# Substitutions in a nanobody against ribosome-binding factor A

A methionine, flexible and hydrophobic, sits among leucines and charged residues on a helix near the C terminus of bacterial ribosome-binding factor A. This protein was the target for a 116-residue nanobody.

Target sequence: MSPASHRHERVGEEIAHEINAMLAGELKDPRLEGSVIASEVRVQPDMKHARVFINVQGTNKEQSDAIKALEHASGYIRRELVERLQLRRVPELHFTLDLSQEHVERIERLLKEMKKDKPSAAEQ

Starting nanobody: QLQLVESGGGLVQAGGSMRLSCAASGSNANAIMGWHRQAPGKQRELVAAILLGITDYDDSVKGRFTISRDNTKNTVYLQMNSLKVEDTAVYYCARRDLYPPPRYYWGQGTQVTVSS

In silico complex, binder last:
């Protein structure tokens, strides 16, 4: 369990993980079938709003379309988050393209995690 | 079930080039895709990985190998140039999920043999 002073940060991490799970094949909008991930979720301390930073590999149109698709699916995503994270309520989600210089470093960190993993035979 | 199928392997002379392909039966755009290799008697090692157009390579192949992805075909490629005898191995395509616990999916592998 997290200390109270860090709860919104931990919830942000959990939301990011679950949104990426949904993006991996649970959201059926064709605008989300491309390279789309949630790179960071920042939840306000009062837990009413969360900014979801979205990375999209593609043209400006494909990036804009991905944001529109996520906004369209926002009600569904929030309902799934309530169920998966057992939250009393989920913050309102604000989807934003991740254009920061930090996005490359975050992606590189994820790639390096593949080197550390020791996959088991049971995963086949 | 997600399936990964490698192709493009075979015999090539040292200094030559070869392109491997990995076709996925479903979308791979939201996952880390990579190529691993395993030489006889050695542990499987990561060669190259890609996510959202960003790549990472083992030092032994930097400058010679290029990983790329065509999301419209759910296919990942490994272009191998300036091949060396020590590149001889079975090459495996791999997918790693982004969410915990990370799940790996492996192809059957394709043999690459580099002759001197």

All structures and binding outcomes here were computed, and none was measured. Each variant was built from the best design so far, the incumbent, and compared with it. Numbering runs sequentially along each chain, without an antibody scheme.

1. A94W put a bulky tryptophan at the base of the nanobody's CDR3 loop. The starting design had no reliable pose, so its contacts were unknown. Against the incumbent, A94W likely lost on binding. It also lacked a reliable pose, leaving the loss unexplained.

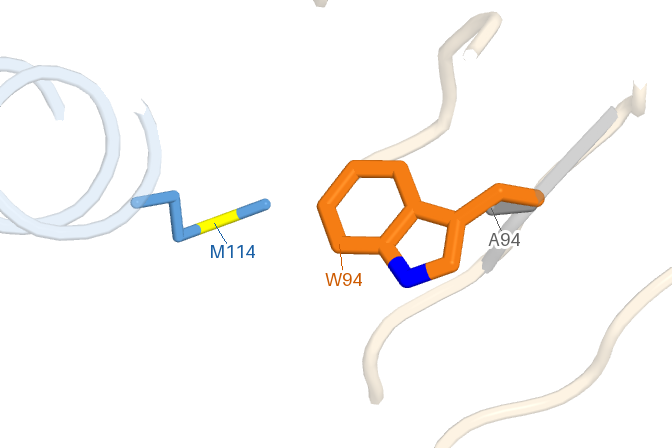
A94W near target Met114, with the old binder laid onto the new pose, the old side chain gray, the new one orange and target residues blue. These views use one predicted model apiece and draw its polar contacts as dashes; the text follows the consensus of the predictions, so the two can differ.

2. L52F exchanged a branched CDR2 side chain for an aromatic ring. The takeaway was that predicted binding deteriorated. Neither design was placed firmly enough to show why.

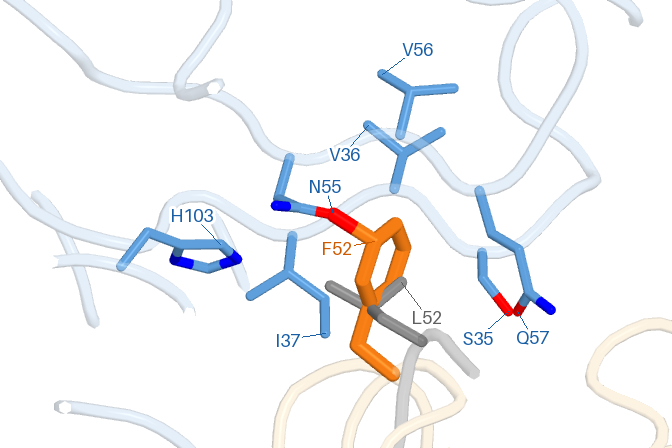
L52F near target Ser35, Ile37 and Asn55.

3. Y104F removed the hydroxyl from a CDR3 tyrosine. Modelled target engagement was comparable to the incumbent's. The pose stayed uncertain, but the tie suggested that the hydroxyl alone mattered little. The tyrosine was kept.

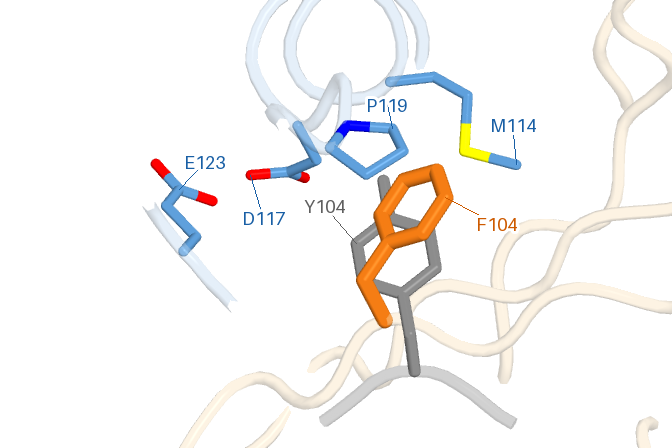
Y104F near target Met114, Asp117, Pro119 and Glu123.

4. A94G, R96A and R103K shortened three CDR3 side chains. With these in place, the binder was predicted to match the incumbent. A pose did emerge: Ala96 rested against target Met114, Gly94 grazed it, and Lys103 found no lasting partner. The substitutions were not carried forward.

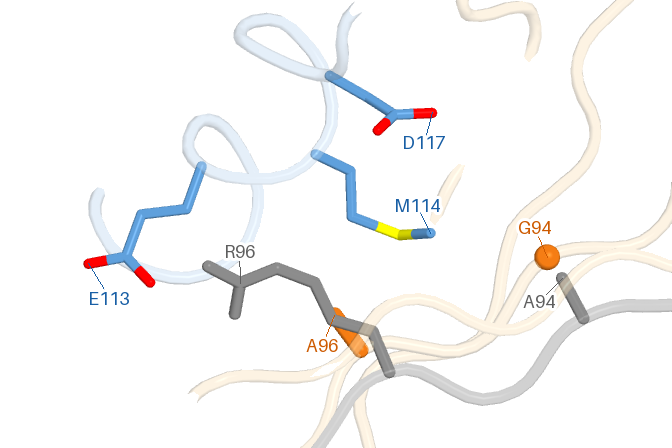
R96A and A94G near target Glu113, Met114 and Asp117.

5. L51S in CDR2, with A94S and Y104D in CDR3, made three positions more polar. The combination appeared detrimental to computed binding. Without a dependable pose, the loss could not be traced to any contact or single substitution.

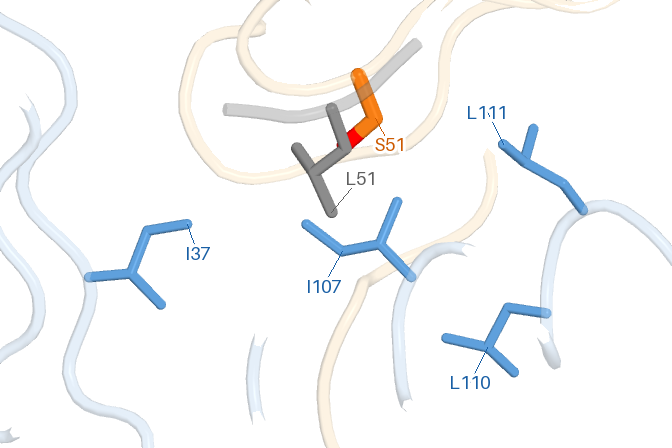
L51S near target Ile37, Ile107, Leu110 and Leu111.

6. G53T and L98W added bulk to CDR2 and CDR3. Benchmarked against the incumbent, this variant ranked lower for predicted binding. Its placement was unresolved, and either substitution could have been responsible.

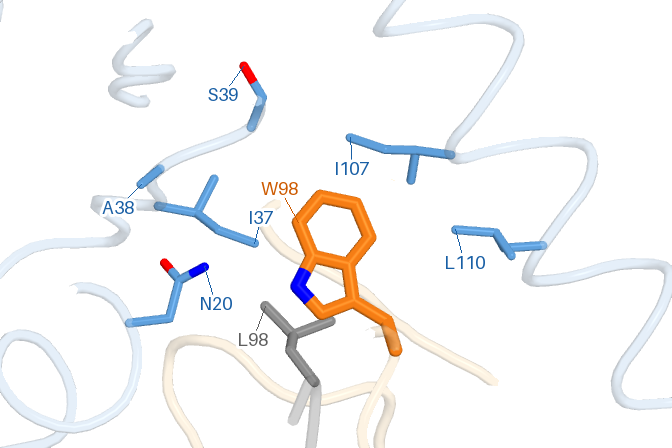
L98W near target Asn20, Ile37 and Leu110.

7. Y104N replaced the CDR3 tyrosine with a small, neutral amide. Against the incumbent, it likely won on binding. The complex now had a credible pose, with Asn104 against target Asp117, in the loop just beyond the methionine's helix. Since phenylalanine had only tied, a compact polar group may have suited this spot better than a ring. This variant became the incumbent.

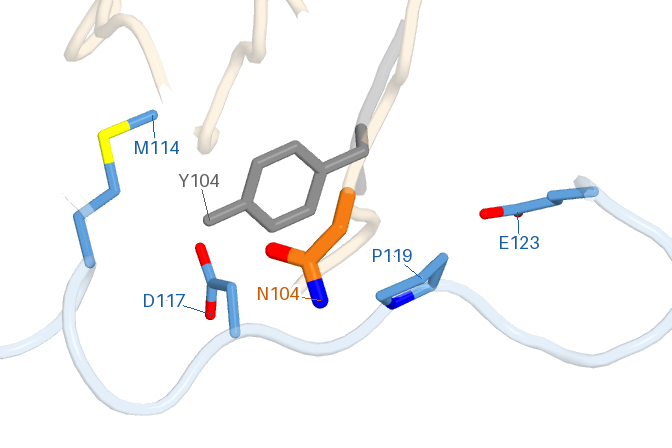
Y104N near target Met114, Asp117, Pro119 and Glu123.

8. L51Y came with R95Q. In CDR2, Leu51 had nestled among target Ile37, Ile107, Leu110 and Leu111, while Arg95 in CDR3 had only brushed target Met114. Here, predicted binding deteriorated sharply, and the pose became unreliable. Tyrosine may have been too large or polar for that hydrophobic patch, although R95Q could have contributed.

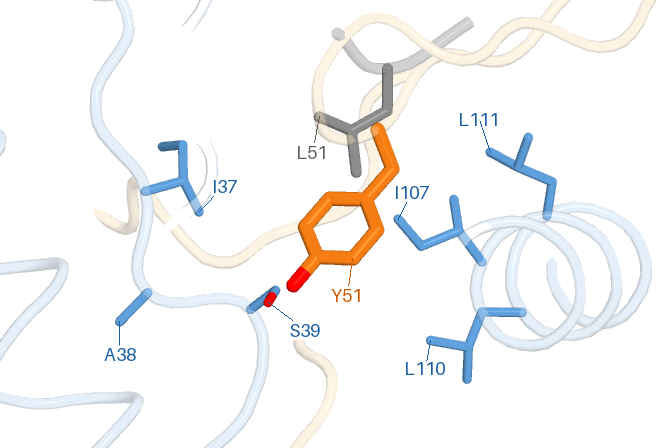
L51Y near target Ile37, Ile107, Leu110 and Leu111.

9. I32Y and L98R replaced two aliphatic residues. Ile32 in CDR1 had touched target Leu110, Leu111 and Met114, and Leu98 in CDR3 had touched target Asn20, Ile37 and Leu110. Modelled engagement was greatly reduced, with no trustworthy pose. Crowding by the ring or a charge on a largely nonpolar surface could explain this.

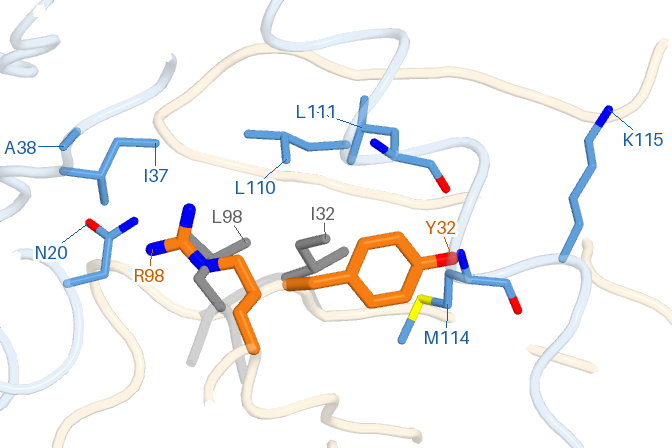
L98R and I32Y, laid onto the earlier pose, near target Ile37, Leu110, Leu111 and Met114.

10. L52Y enlarged a CDR2 leucine that had lain against target Ser35 and the strand residues Ile37 and Asn55. With it in place, the binder was predicted to underperform the incumbent, and its pose was no longer clear. Phenylalanine had also lost here, suggesting that this surface accommodated aromatic rings poorly.

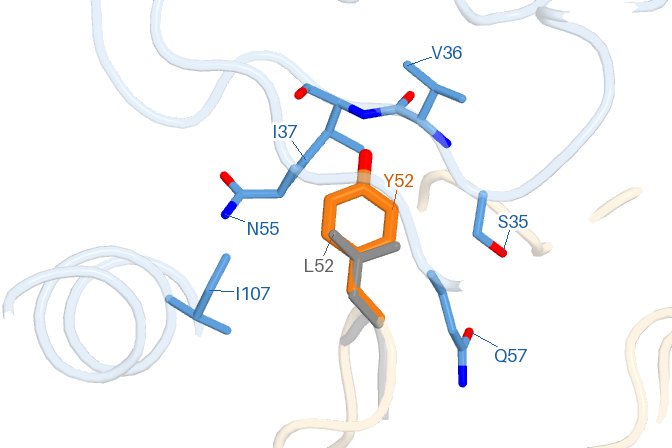
L52Y, laid onto the earlier pose, near target Ser35, Ile37 and Asn55.

11. R96Y replaced a CDR3 arginine that had leaned on target Met114 and formed salt bridges with target Glu113 and Asp117. It appeared detrimental to computed binding. Tyr96 kept only the methionine contact. Among other shifts, binder Asp56 gained a salt bridge to target Lys115, while binder Asn30 and Asn104 lost contacts with target Val36 and Asp117, respectively. Lost charge pairing was a plausible cause, though R96A had been tolerated alongside other substitutions in the starting design.

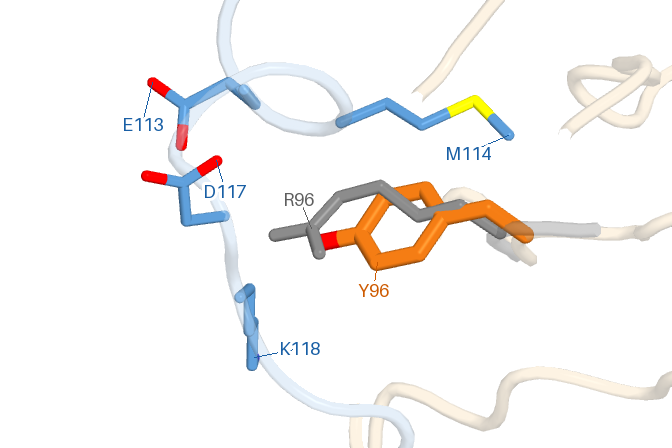
R96Y near target Glu113, Met114, Asp117 and Lys118.

12. D56F replaced a CDR2 aspartate that had touched target Leu111. Benchmarked against the incumbent, the variant ranked about equally for predicted binding. Phe56 reached target Lys112 and Lys115 as well as Leu111, but the broader contact brought no clear benefit, perhaps because it cost a negative charge near those lysines. Asp56 stayed.

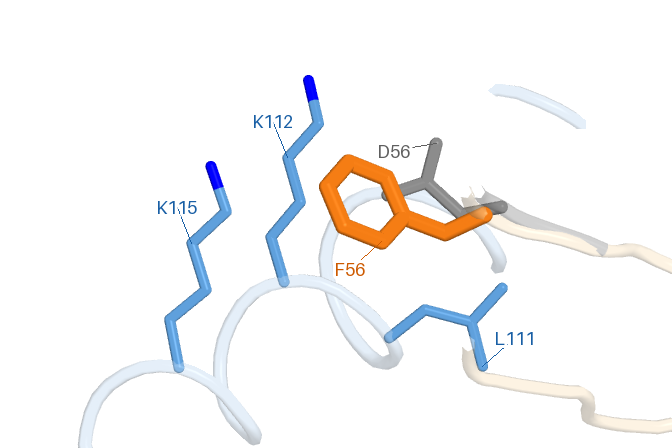
D56F near target Leu111, Lys112 and Lys115.

13. L98E put an acid where the CDR3 leucine had met target Asn20, Ile37 and Leu110. Against the incumbent, it likely lost on binding. No reliable pose remained. A carboxylate is costly to remove from water, and the two hydrophobic neighbours probably offered little compensation.

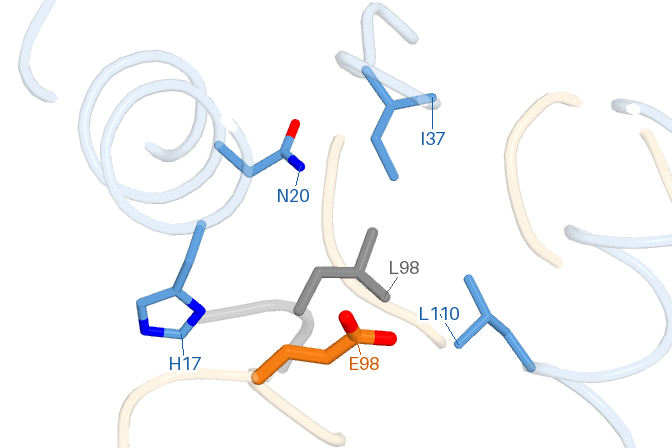
L98E near target His17, Asn20, Ile37 and Leu110.

14. A29Q, L52D and N104R altered all three CDRs. Ala29 had touched target Ser35, Leu52 had met target Ser35, Ile37 and Asn55, and Asn104 had rested on target Asp117. The upshot was weaker predicted binding and an uncertain pose. A charge beside target Ile37 may have hurt, but the three effects could not be separated.

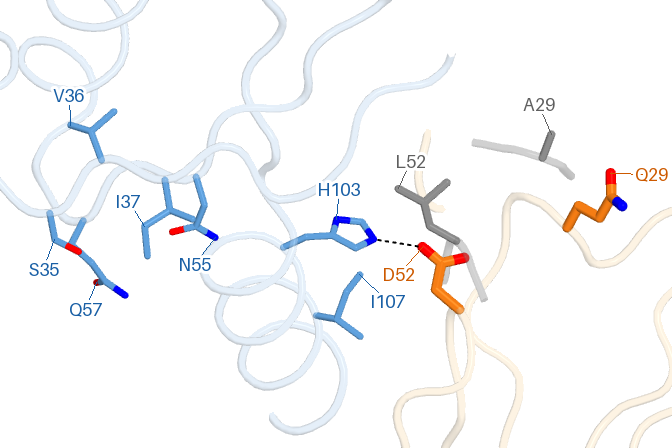
L52D and A29Q near target Ser35, Ile37 and Asn55.

15. N28I and I32V both changed CDR1. Asn28 had made no consistent contact, whereas Ile32 had touched target Leu110, Leu111 and Met114. Modelled engagement improved relative to the incumbent. Ile28 also lacked a steady partner, and Val32 retained only target Met114, so the contacts did not explain the gain. Both substitutions were carried forward.

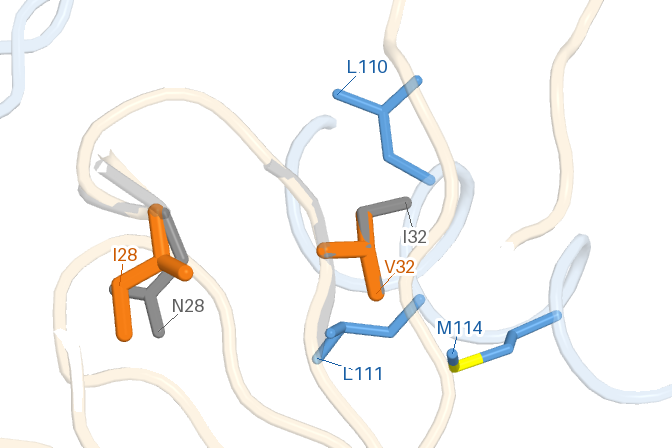
I32V and N28I with target Leu110, Leu111 and Met114.

16. V32Y and L52S replaced the CDR1 valine touching target Met114 and the CDR2 leucine touching target Ser35, Ile37 and Asn55. With both in place, the binder was predicted to fall far short of the incumbent, and it could not be placed reliably. Tyrosine at position 32 had now featured in two large losses, though never alone. Serine may also have sacrificed the leucine's packing.

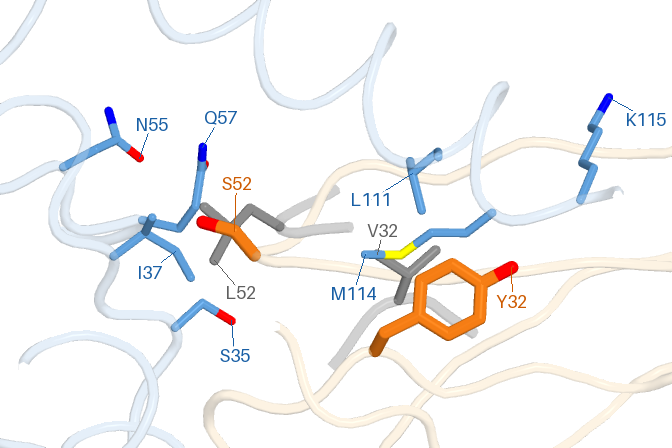
L52S and V32Y near target Ser35, Ile37, Asn55 and Met114.

17. A29I in CDR1 joined P100Y and R103K in CDR3. Ala29 had made a backbone hydrogen bond to target Ser35, Pro100 had rested on target His17, and Arg103 had lacked a steady partner. The set appeared beneficial to computed binding and was kept. Ile29 held its hydrogen bond and also reached target Gly34, Tyr100 added a hydrogen bond to target His17, and Lys103 skimmed target Asp117 and Glu123. Elsewhere, binder Asn30 and Asn104 gained hydrogen bonds to target Ser35 and the Met114 backbone, respectively, while a few contacts lapsed, including binder Arg96 with target Asp117. The new hydrogen bonds may have helped, but no substitution could be credited alone.

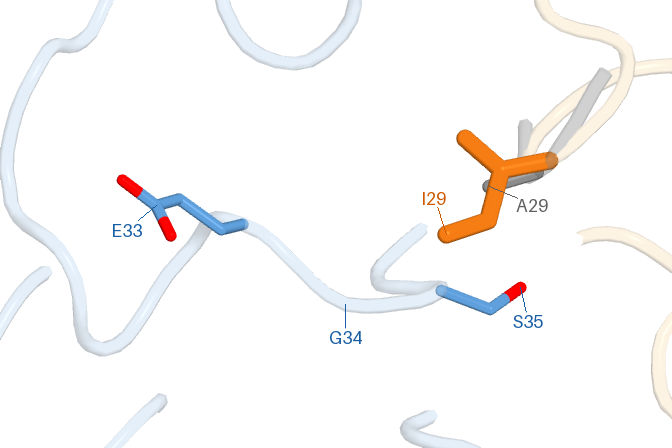
A29I near target Glu33, Gly34 and Ser35.

Variant 17 was the best overall, carrying N28I, A29I, I32V, P100Y, R103K and Y104N. Its predicted binding was far better than the starting design's, and its interface was modelled with moderate confidence.

Final nanobody: QLQLVESGGGLVQAGGSMRLSCAASGSIINAVMGWHRQAPGKQRELVAAILLGITDYDDSVKGRFTISRDNTKNTVYLQMNSLKVEDTAVYYCARRDLYYPPKNYWGQGTQVTVSS

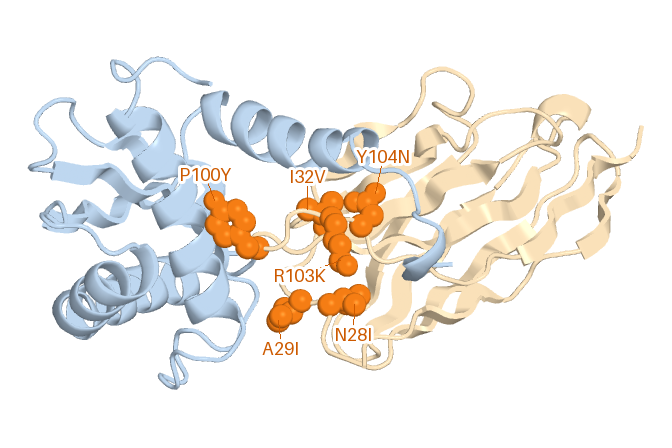
The final complex, with the target pale blue, the binder pale orange and side chains that differ from the start as orange spheres.

The predictions favored aliphatic side chains of modest size on this target's hydrophobic surface. Binder Val32 met target Leu111 and Met114, binder Leu51 met target Ile107 and Leu110, and binder Leu52 and Leu98 shared target Ile37. The nanobody's framework extended the interface, with Leu46 on target Met114, and Arg44 and Trp106 at target Lys118 and Pro119.

Around that core, the favored design used matched polar groups: Arg96 for target Glu113, a small neutral Asn104 beside target Asp117, Tyr100 for target His17, and Asn30 with the Ile29 backbone for target Ser35. Of the retained substitutions, only Y104N was shown to improve predicted binding on its own.

The predictions disfavored aromatic rings at binder position 52, tryptophan at 94, tyrosine at 96 and glutamate at 98. Evidence from combined substitutions also argued, less firmly, against tyrosine at 32, replacing Leu51, small polar residues at 52, and tryptophan or arginine at 98.